Target, the KH-like domain of the GTPase Der from Heliobacterium modesticaldum: RRISTSVLNELLADIQRVTPAPTDRGRRLKILFVTQTAVKPPTFVFFVNDEDLFHFSYRRHVENRFRETFGFEGVPMRFFIRERE

Starting binder, a nanobody: QVQLQESGGGLVEAGGSLRLSCLGSGLVSSLIEMGWFRQAPGKEREFVASIVLITGTTNYADSVKGRFTISRDNAKNTVYLQMSSLKPEDTAVYYCAGRFKRGYTVWGQGTQVTVSS

Structure prediction before any mutation:
């Protein structure tokens, strides 16, 4: 199943607005953009300001929101992270 | 590549303590963050605790805050989870995880923790 980039980015913005990422030594993760690159399994690439800030705890939160919103419960998903200036 | 090996699981009474260890071997300098997840029978794997290896920043699930402490020994490439005030609800298989660049994650085999009432 493929989800449009605009829908993905609407959810991403809502996730970060409702639950901002925690800071790490005065720096905060910003997830700038997400796109879906595959469907079997659903594969997403997140573009961030600093991938070292994308801690397990916040990544799990984002993954759970994607599963709940798009009906991927029990579906293996792949999440990849890229830095962007 | 990196391999992760957990140890320290077992049977303990409620209110007791256990210390889990996760030994990393291989190209361990490429790890960014290490942490612990757990999976109880019939449930999805859930986040427990993590530590960012360069900064020492720790994160905990709300259900374990104040009871569990994650720490590291960089000289031994080992991460520990000190579990205290254990409850039957903490019973699960505990998995060590390591995060690399680009979101790649490696998992250990798991160690059973059983908390009796």

Numbering runs sequentially along each chain as shown. None of the binders here has been made or tested in a lab; the structures and the effects on binding are all computed.

The modelled site centers on the target's Phe56, an aromatic residue on a helix. Nearby on the helices lie acidic Glu51 and Asp52 and basic Arg59 and Arg60. Loops add Asp24, Arg25, Phe54 and His55, and a strand running from Phe79 to Arg82 forms another edge. The nanobody meets this surface with all three of its binding loops, CDR1, CDR2 and CDR3, and with a few framework residues. Its Phe37, Phe47 and Ala97 sit against Phe56, and the backbone of its Arg45 hydrogen-bonds to Arg60.

Each design below changes one or two binder residues in the template, the best design so far.

## Design 1: Thr55 and Arg102

The first design puts valine in place of Thr55 in CDR2 and lysine in place of Arg102 in CDR3. Thr55 rests against the target's Arg25. Arg102 makes backbone hydrogen bonds to Glu51 and Ile81, while its positive charge sits near the target's Arg82. Rank this double mutation against the template: which binds the target more strongly?

Prediction: The template, by a wide margin. The model can't place the variant on the target with any confidence, so there are no new contacts to read. With two mutations made together, neither can be blamed alone. The template stays as it was.

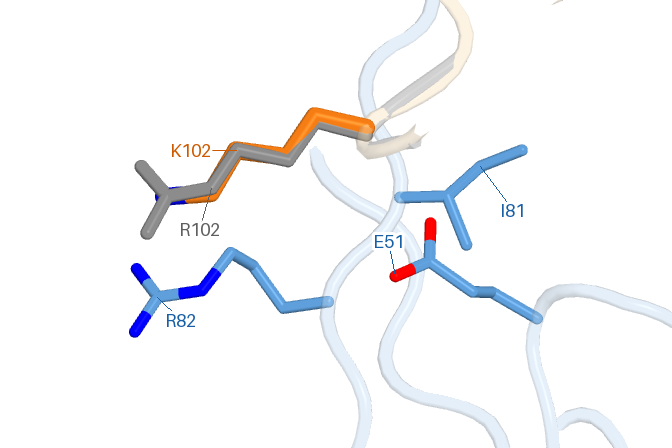
Lysine in place of the binder's Arg102, with the old side chain gray, the new one orange, and target residues Glu51, Ile81 and Arg82 blue. Here and below, any dashes link polar atoms that lie close in one sampled model; the discussion ignores those that don't recur across predictions.

## Design 2: Ile32 and Ile54

This design puts leucine in place of Ile32 in CDR1 and arginine in place of Ile54 in CDR2. Ile32 lies against the target's Asp52, and Ile54 has no lasting contact with the target. Does the pair of mutations improve binding?

Prediction: Yes, binding is expected to improve. Leu32 now leans on Glu51 instead of Asp52, and Arg54 forms a salt bridge with Asp52, despite sitting near the target's own positive Arg25. Opposite charges attract, so the salt bridge probably helps, but the two mutations weren't separated. Both carry forward into the new template.

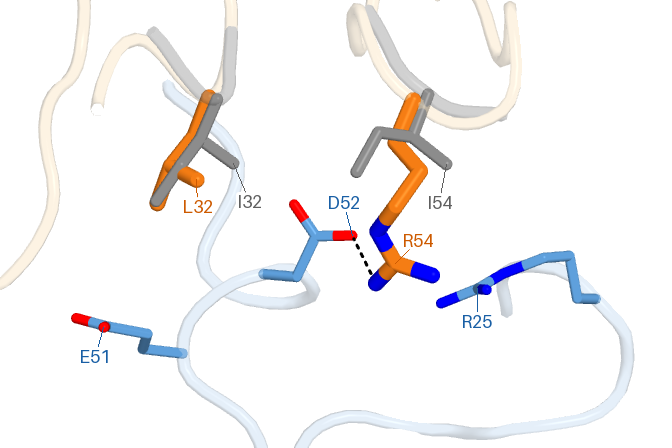
Leucine in place of Ile32 and arginine in place of Ile54, with target residues Arg25, Glu51 and Asp52.

## Design 3: Met34

Here arginine goes in place of Met34 in CDR1. The methionine only grazes the target's Phe56. If this mutation were made, would binding to the target suffer?

Prediction: No, binding would be expected to improve. Yet Arg34 makes the same glancing contact with Phe56 that the methionine did, so the contacts don't explain the gain. Arg34 joins the template.

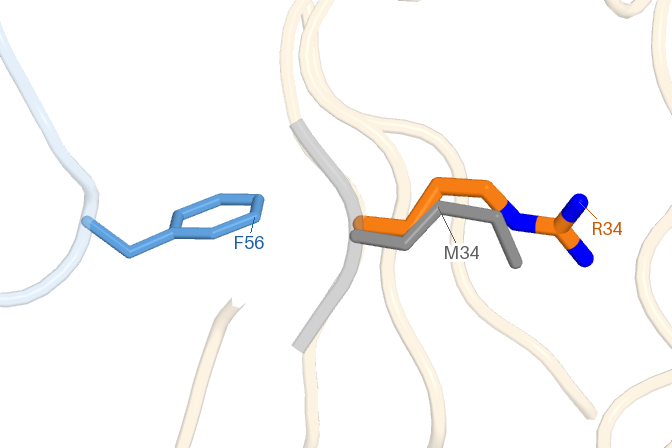
Arginine in place of Met34, with target residue Phe56.

## Design 4: Thr105

Valine goes in place of Thr105, late in CDR3, where the threonine rests on the target's Phe56. The two side chains are similar in size, but valine has no hydroxyl. Is this variant predicted to strengthen or weaken binding?

Prediction: Neither; predicted binding stays about the same. Val105 keeps the contact with Phe56. The threonine makes no hydrogen bond to the target here, so its hydroxyl is probably not needed for binding. With no gain, the template keeps Thr105.

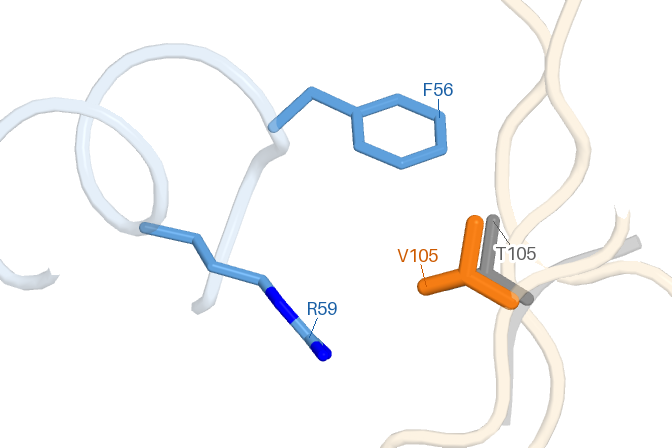
Valine in place of Thr105, with target residues Phe56 and Arg59.

## Design 5: Thr55

Back in CDR2, isoleucine goes in place of Thr55, this time as a single mutation. In the current template, Thr55 hydrogen-bonds to the target's Asp24 and rests against Arg25. Is the mutation likely to strengthen binding?

Prediction: No, it probably weakens it a great deal. Ile55 still touches Arg25, but the hydrogen bond to Asp24 is gone. Isoleucine has no polar group to offer the acidic residue, which is the likeliest reason for the drop. The template keeps Thr55.

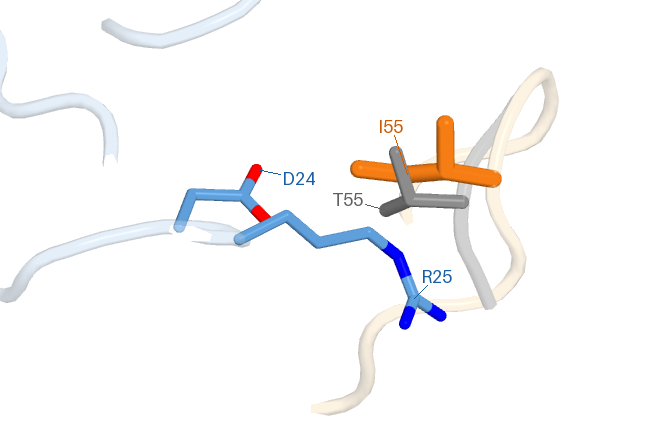
Isoleucine in place of Thr55, with target residues Asp24 and Arg25.

## Design 6: Glu33 and Phe100

Leucine goes in place of Glu33 in CDR1, and tyrosine in place of Phe100 in CDR3. Glu33 touches the target's His55 and Phe56, and its side chain hydrogen-bonds to the backbone of Phe56. Phe100 has no lasting contact. Can you tell me, please, whether binding gets worse or better with this variant?

Prediction: Worse, most likely, and by a lot. The variant has no reliable modelled placement on the target. Leucine can't replace the glutamate's hydrogen bond, which may be the larger loss, but the pair was never split. Neither mutation is kept.

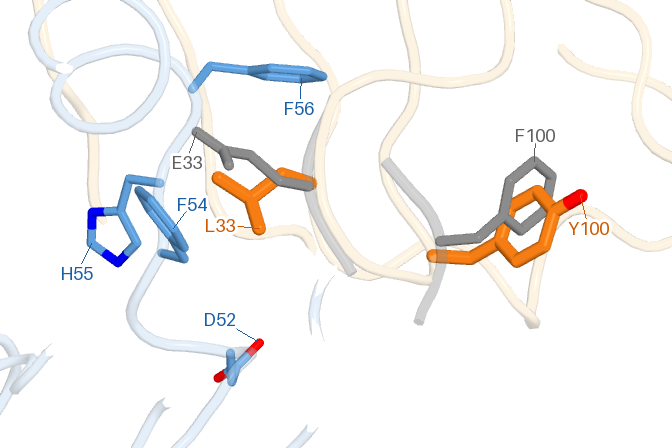
Leucine in place of Glu33 and tyrosine in place of Phe100, with target residues Asp52, Phe54, His55 and Phe56.

## Design 7: Lys101

Tyrosine goes in place of Lys101 in CDR3. The lysine lies along the target's Glu51, a positive side chain beside a negative one. Rank the variant against the template: which binds the target more strongly?

Prediction: The template is expected to bind far more strongly. With tyrosine, the model no longer settles on a dependable position. Tyrosine lacks the positive charge that suits Glu51, a plausible cause of the loss. Lys101 stays.

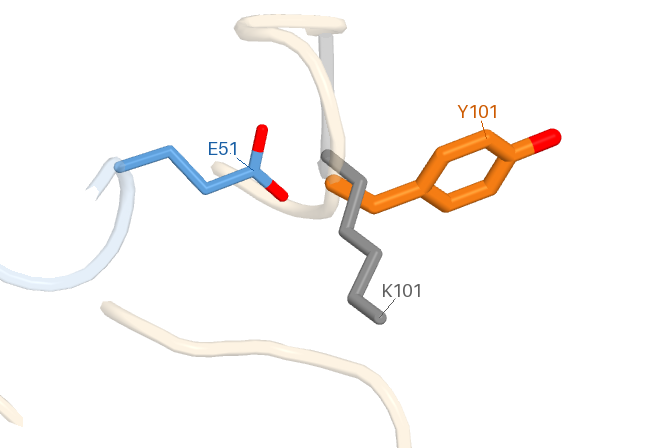
Tyrosine in place of Lys101, with target residue Glu51.

## Design 8: Thr105 again

Now tyrosine goes in place of Thr105, the residue resting on the target's Phe56. It brings a large aromatic ring and keeps a hydroxyl. Does this mutation improve binding to the target?

Prediction: No, it is expected to make binding much worse. That happens even though Tyr105 touches both Phe56 and Arg59 and gains a hydrogen bond to Arg59. The added contacts don't explain the loss; the likeliest cost is the ring's bulk, since the similarly sized valine was tolerated here. The template keeps Thr105.

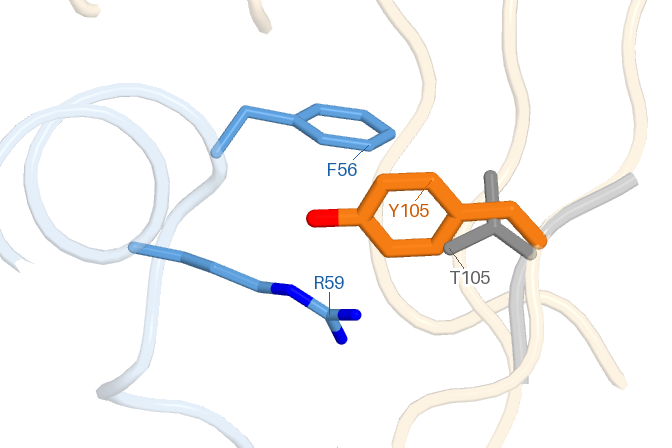
Tyrosine in place of Thr105, with target residues Phe56 and Arg59.

## Design 9: Arg99 and Arg102

This design puts leucine in place of Arg99 and aspartate in place of Arg102, both in CDR3. The Arg99 side chain hydrogen-bonds to the backbone of the target's Glu51, Asp52 and Phe54 and also lies against Phe56. Arg102 makes its backbone hydrogen bonds to Glu51 and Ile81. If both mutations were made, would binding suffer?

Prediction: Yes, binding would be expected to suffer badly. No trustworthy arrangement of the complex emerges. Leucine can't form the hydrogen bonds of Arg99, which probably contributes, though the aspartate came with it. Both arginines remain.

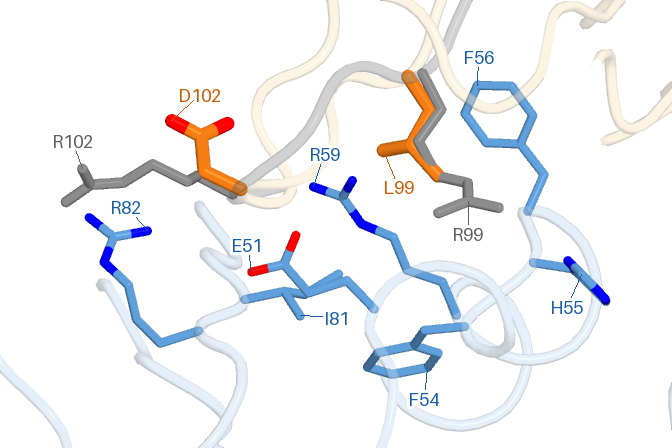
Leucine in place of Arg99 and aspartate in place of Arg102, with target residues including Glu51, Phe54, Phe56 and Arg82.

## Design 10: Asn59 and Tyr104

Tyrosine goes in place of Asn59 in CDR2, and arginine in place of Tyr104 in CDR3. Asn59 hydrogen-bonds to the target's His55, while Tyr104 sits against Phe80. Is the variant predicted to strengthen or weaken binding?

Prediction: It is predicted to weaken it. Tyr59 touches His55 without the hydrogen bond, and Arg104 only brushes Arg59, leaving Phe80 behind. The binder's Thr57 also loses its hydrogen bond to Asp24. Trading an aromatic ring for a positive charge near Arg59 looks unhelpful, but the two mutations can't be told apart. Neither is kept.

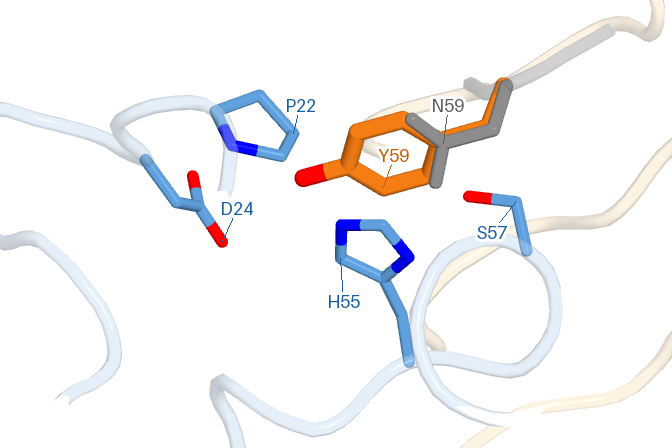
Tyrosine in place of Asn59, with target residues Pro22, Asp24, His55 and Ser57.

## Design 11: Thr55 and Asn59

Two CDR2 positions change together: valine in place of Thr55 and aspartate in place of Asn59. Thr55 hydrogen-bonds to the target's Asp24 and touches Arg25; Asn59 hydrogen-bonds to His55. Is the pair likely to strengthen binding?

Prediction: No, it probably weakens it severely. Val55 keeps only Arg25, and Asp59 switches its hydrogen bond from His55 to Ser57. Thr57 loses its bond to Asp24 as well. Valine, like isoleucine before it, has no hydroxyl for Asp24, which may be part of the problem. The template is unchanged.

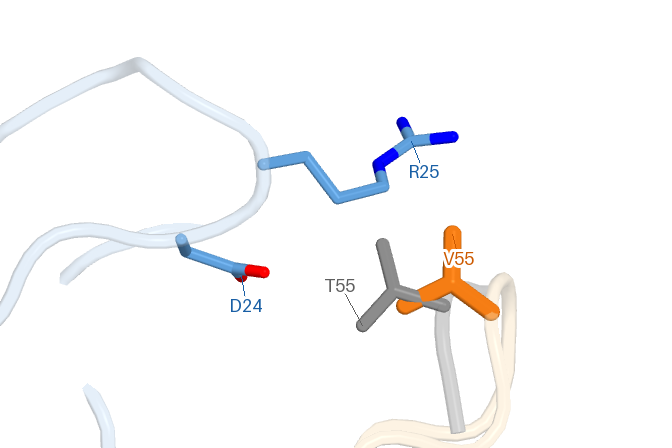
Valine in place of Thr55, with target residues Asp24 and Arg25.

## Design 12: Phe100

Lysine goes in place of Phe100 in CDR3, a residue with no lasting contact with the target. The mutation swaps a greasy aromatic ring for a flexible positive chain. Can you tell me, please, whether binding gets worse or better?

Prediction: Better, most likely. Lys100 makes no lasting contact either, so the interface offers no explanation. Lys100 carries forward in the new template.

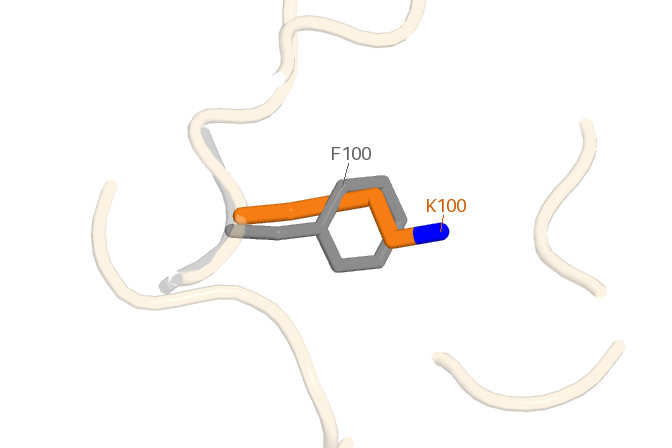
Lysine in place of Phe100, with no target residue close enough to be drawn.

## Design 13: Arg99

Threonine goes in place of Arg99, now as a single mutation. The arginine's side chain hydrogen-bonds to the backbone of the target's Glu51, Asp52 and Phe54 and lies against Phe56. Rank the variant against the template: which binds more strongly?

Prediction: The template, by a large expected margin. The model finds no convincing placement for the variant. Threonine is short and uncharged, so it probably can't stand in for the long arginine. Arg99 stays.

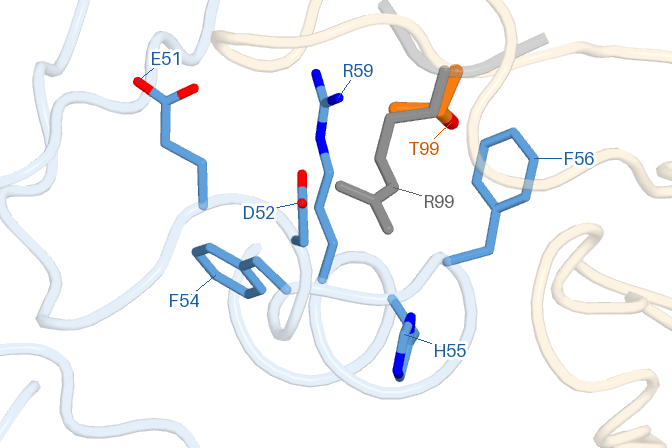
Threonine in place of Arg99, with target residues including Glu51, Asp52, Phe54 and Phe56.

## Design 14: Gly103

Arginine goes in place of Gly103 in CDR3. The glycine has no side chain, and its backbone hydrogen-bonds to the target's Arg59. Does this mutation improve binding?

Prediction: No, it is expected to make binding much worse. The modelled complex is too uncertain to show new contacts. A large, positive side chain beside the target's positive Arg59 is probably a poor fit. Gly103 stays.

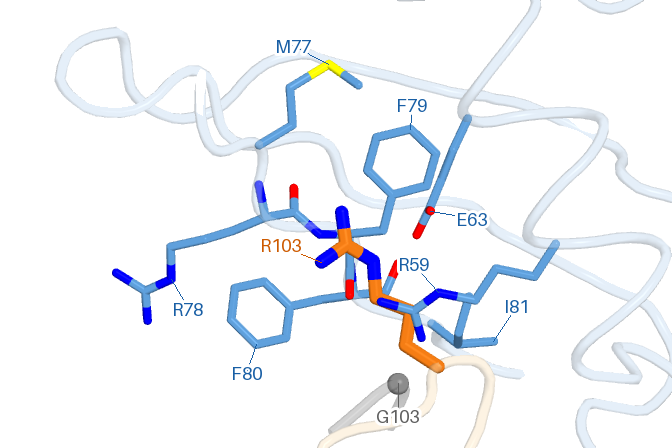
Arginine in place of Gly103, with target residues including Arg59, Glu63, Phe79 and Phe80.

## Design 15: Thr57

Serine goes in place of Thr57 in CDR2. The threonine both hydrogen-bonds to the target's Asp24 and rests against it. Serine keeps the hydroxyl but drops a methyl group. If this mutation were made, would binding suffer?

Prediction: Yes, binding would be expected to suffer, though not collapse. Ser57 keeps the hydrogen bond but not the snug contact, perhaps because the methyl is missing. Elsewhere, the binder's Asn59 loses its bond to His55, while its Glu44 gains one to the backbone of Gly74. The template keeps Thr57.

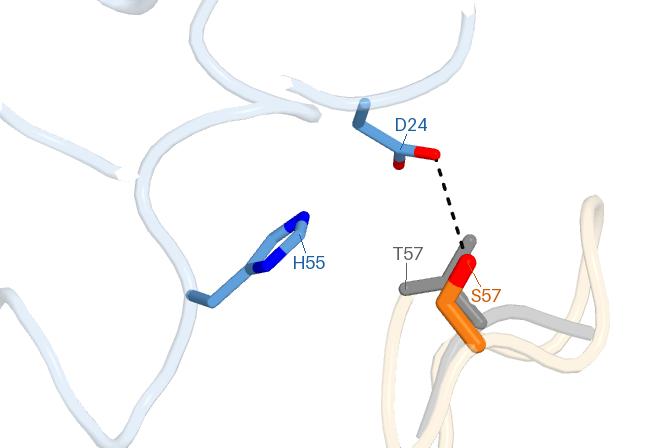
Serine in place of Thr57, with target residues Asp24 and His55.

## Design 16: Arg102

Tyrosine goes in place of Arg102, as a single mutation. The arginine makes backbone hydrogen bonds to the target's Glu51 and Ile81, with its charge near Arg82. Is the variant predicted to strengthen or weaken binding?

Prediction: Neither; predicted binding stays about the same. Both hydrogen bonds survive, as they can when they come from the backbone, and the clash of charges with Arg82 disappears. Against that, the neighboring Lys101 no longer rests on Glu51. The template keeps Arg102.

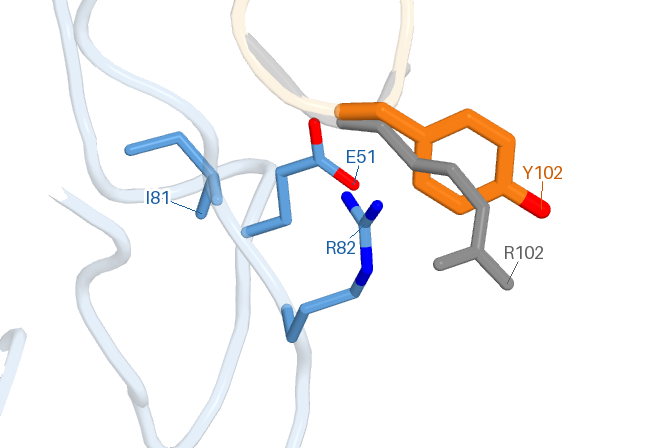
Tyrosine in place of Arg102, with target residues Glu51, Ile81 and Arg82.

## Design 17: Ala97

Methionine goes in place of Ala97, at the start of CDR3, where the small alanine sits against the target's Phe56. Is this mutation likely to strengthen binding?

Prediction: No, it probably weakens it greatly. Met97 still touches Phe56, but the binder's Thr105 loses its own contact there. The longer side chain may simply take up too much room. Ala97 stays.

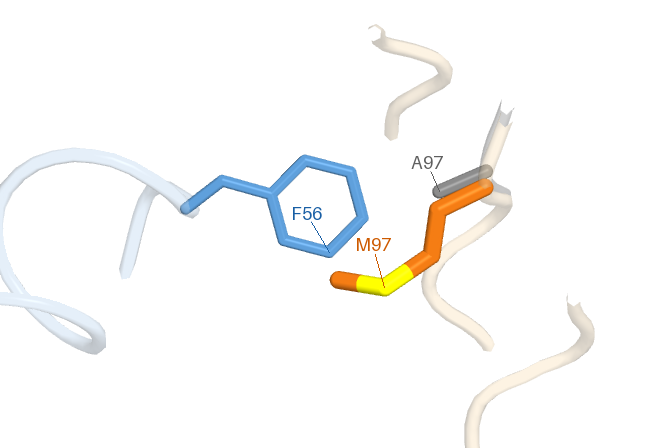
Methionine in place of Ala97, with target residue Phe56.

## What this target wants from a binder

The best design carries Leu32, Arg34, Arg54 and Lys100, and is predicted to bind far more strongly than the starting nanobody, through an interface modelled with moderate confidence: QVQLQESGGGLVEAGGSLRLSCLGSGLVSSLLERGWFRQAPGKEREFVASIVLRTGTTNYADSVKGRFTISRDNAKNTVYLQMSSLKPEDTAVYYCAGRKKRGYTVWGQGTQVTVSS

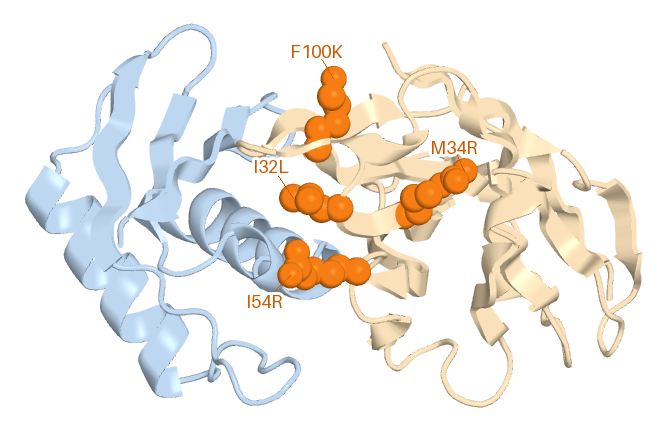
The whole final complex, with the target pale blue, the binder pale orange, and the side chains that differ from the start shown as orange spheres.

The predictions favor a close fit around the target's Phe56. Ala97 looks best kept small, and position 105 accepts threonine or valine but not tyrosine. Extra contacts there don't guarantee a better binder.

Beside the acidic Glu51 and Asp52, they favor long, positive side chains. Arg99 and Lys101 each fare far worse when replaced singly by an uncharged residue. Arg54 arrived with a salt bridge to Asp52, but it came together with Leu32, and that bridge is not among the final model's contacts, so its share of the gain is uncertain.

Near Asp24, small side chains with a hydroxyl look right. Thr55 resists a greasy replacement, and Thr57 seems to need its methyl as well as its hydroxyl. Asn59 and Tyr104 are worth keeping, as is Glu33, though each was changed only alongside another residue.

Gly103 is best left without a side chain, at least not one as large and positive as arginine. Position 102 is more forgiving: its hydrogen bonds come from the backbone, and tyrosine does as well as arginine.

Finally, Arg34 and Lys100 are predicted to help without any new contact to show for it. Positions at the margin of an interface are worth exploring, even when the model can't say why they matter.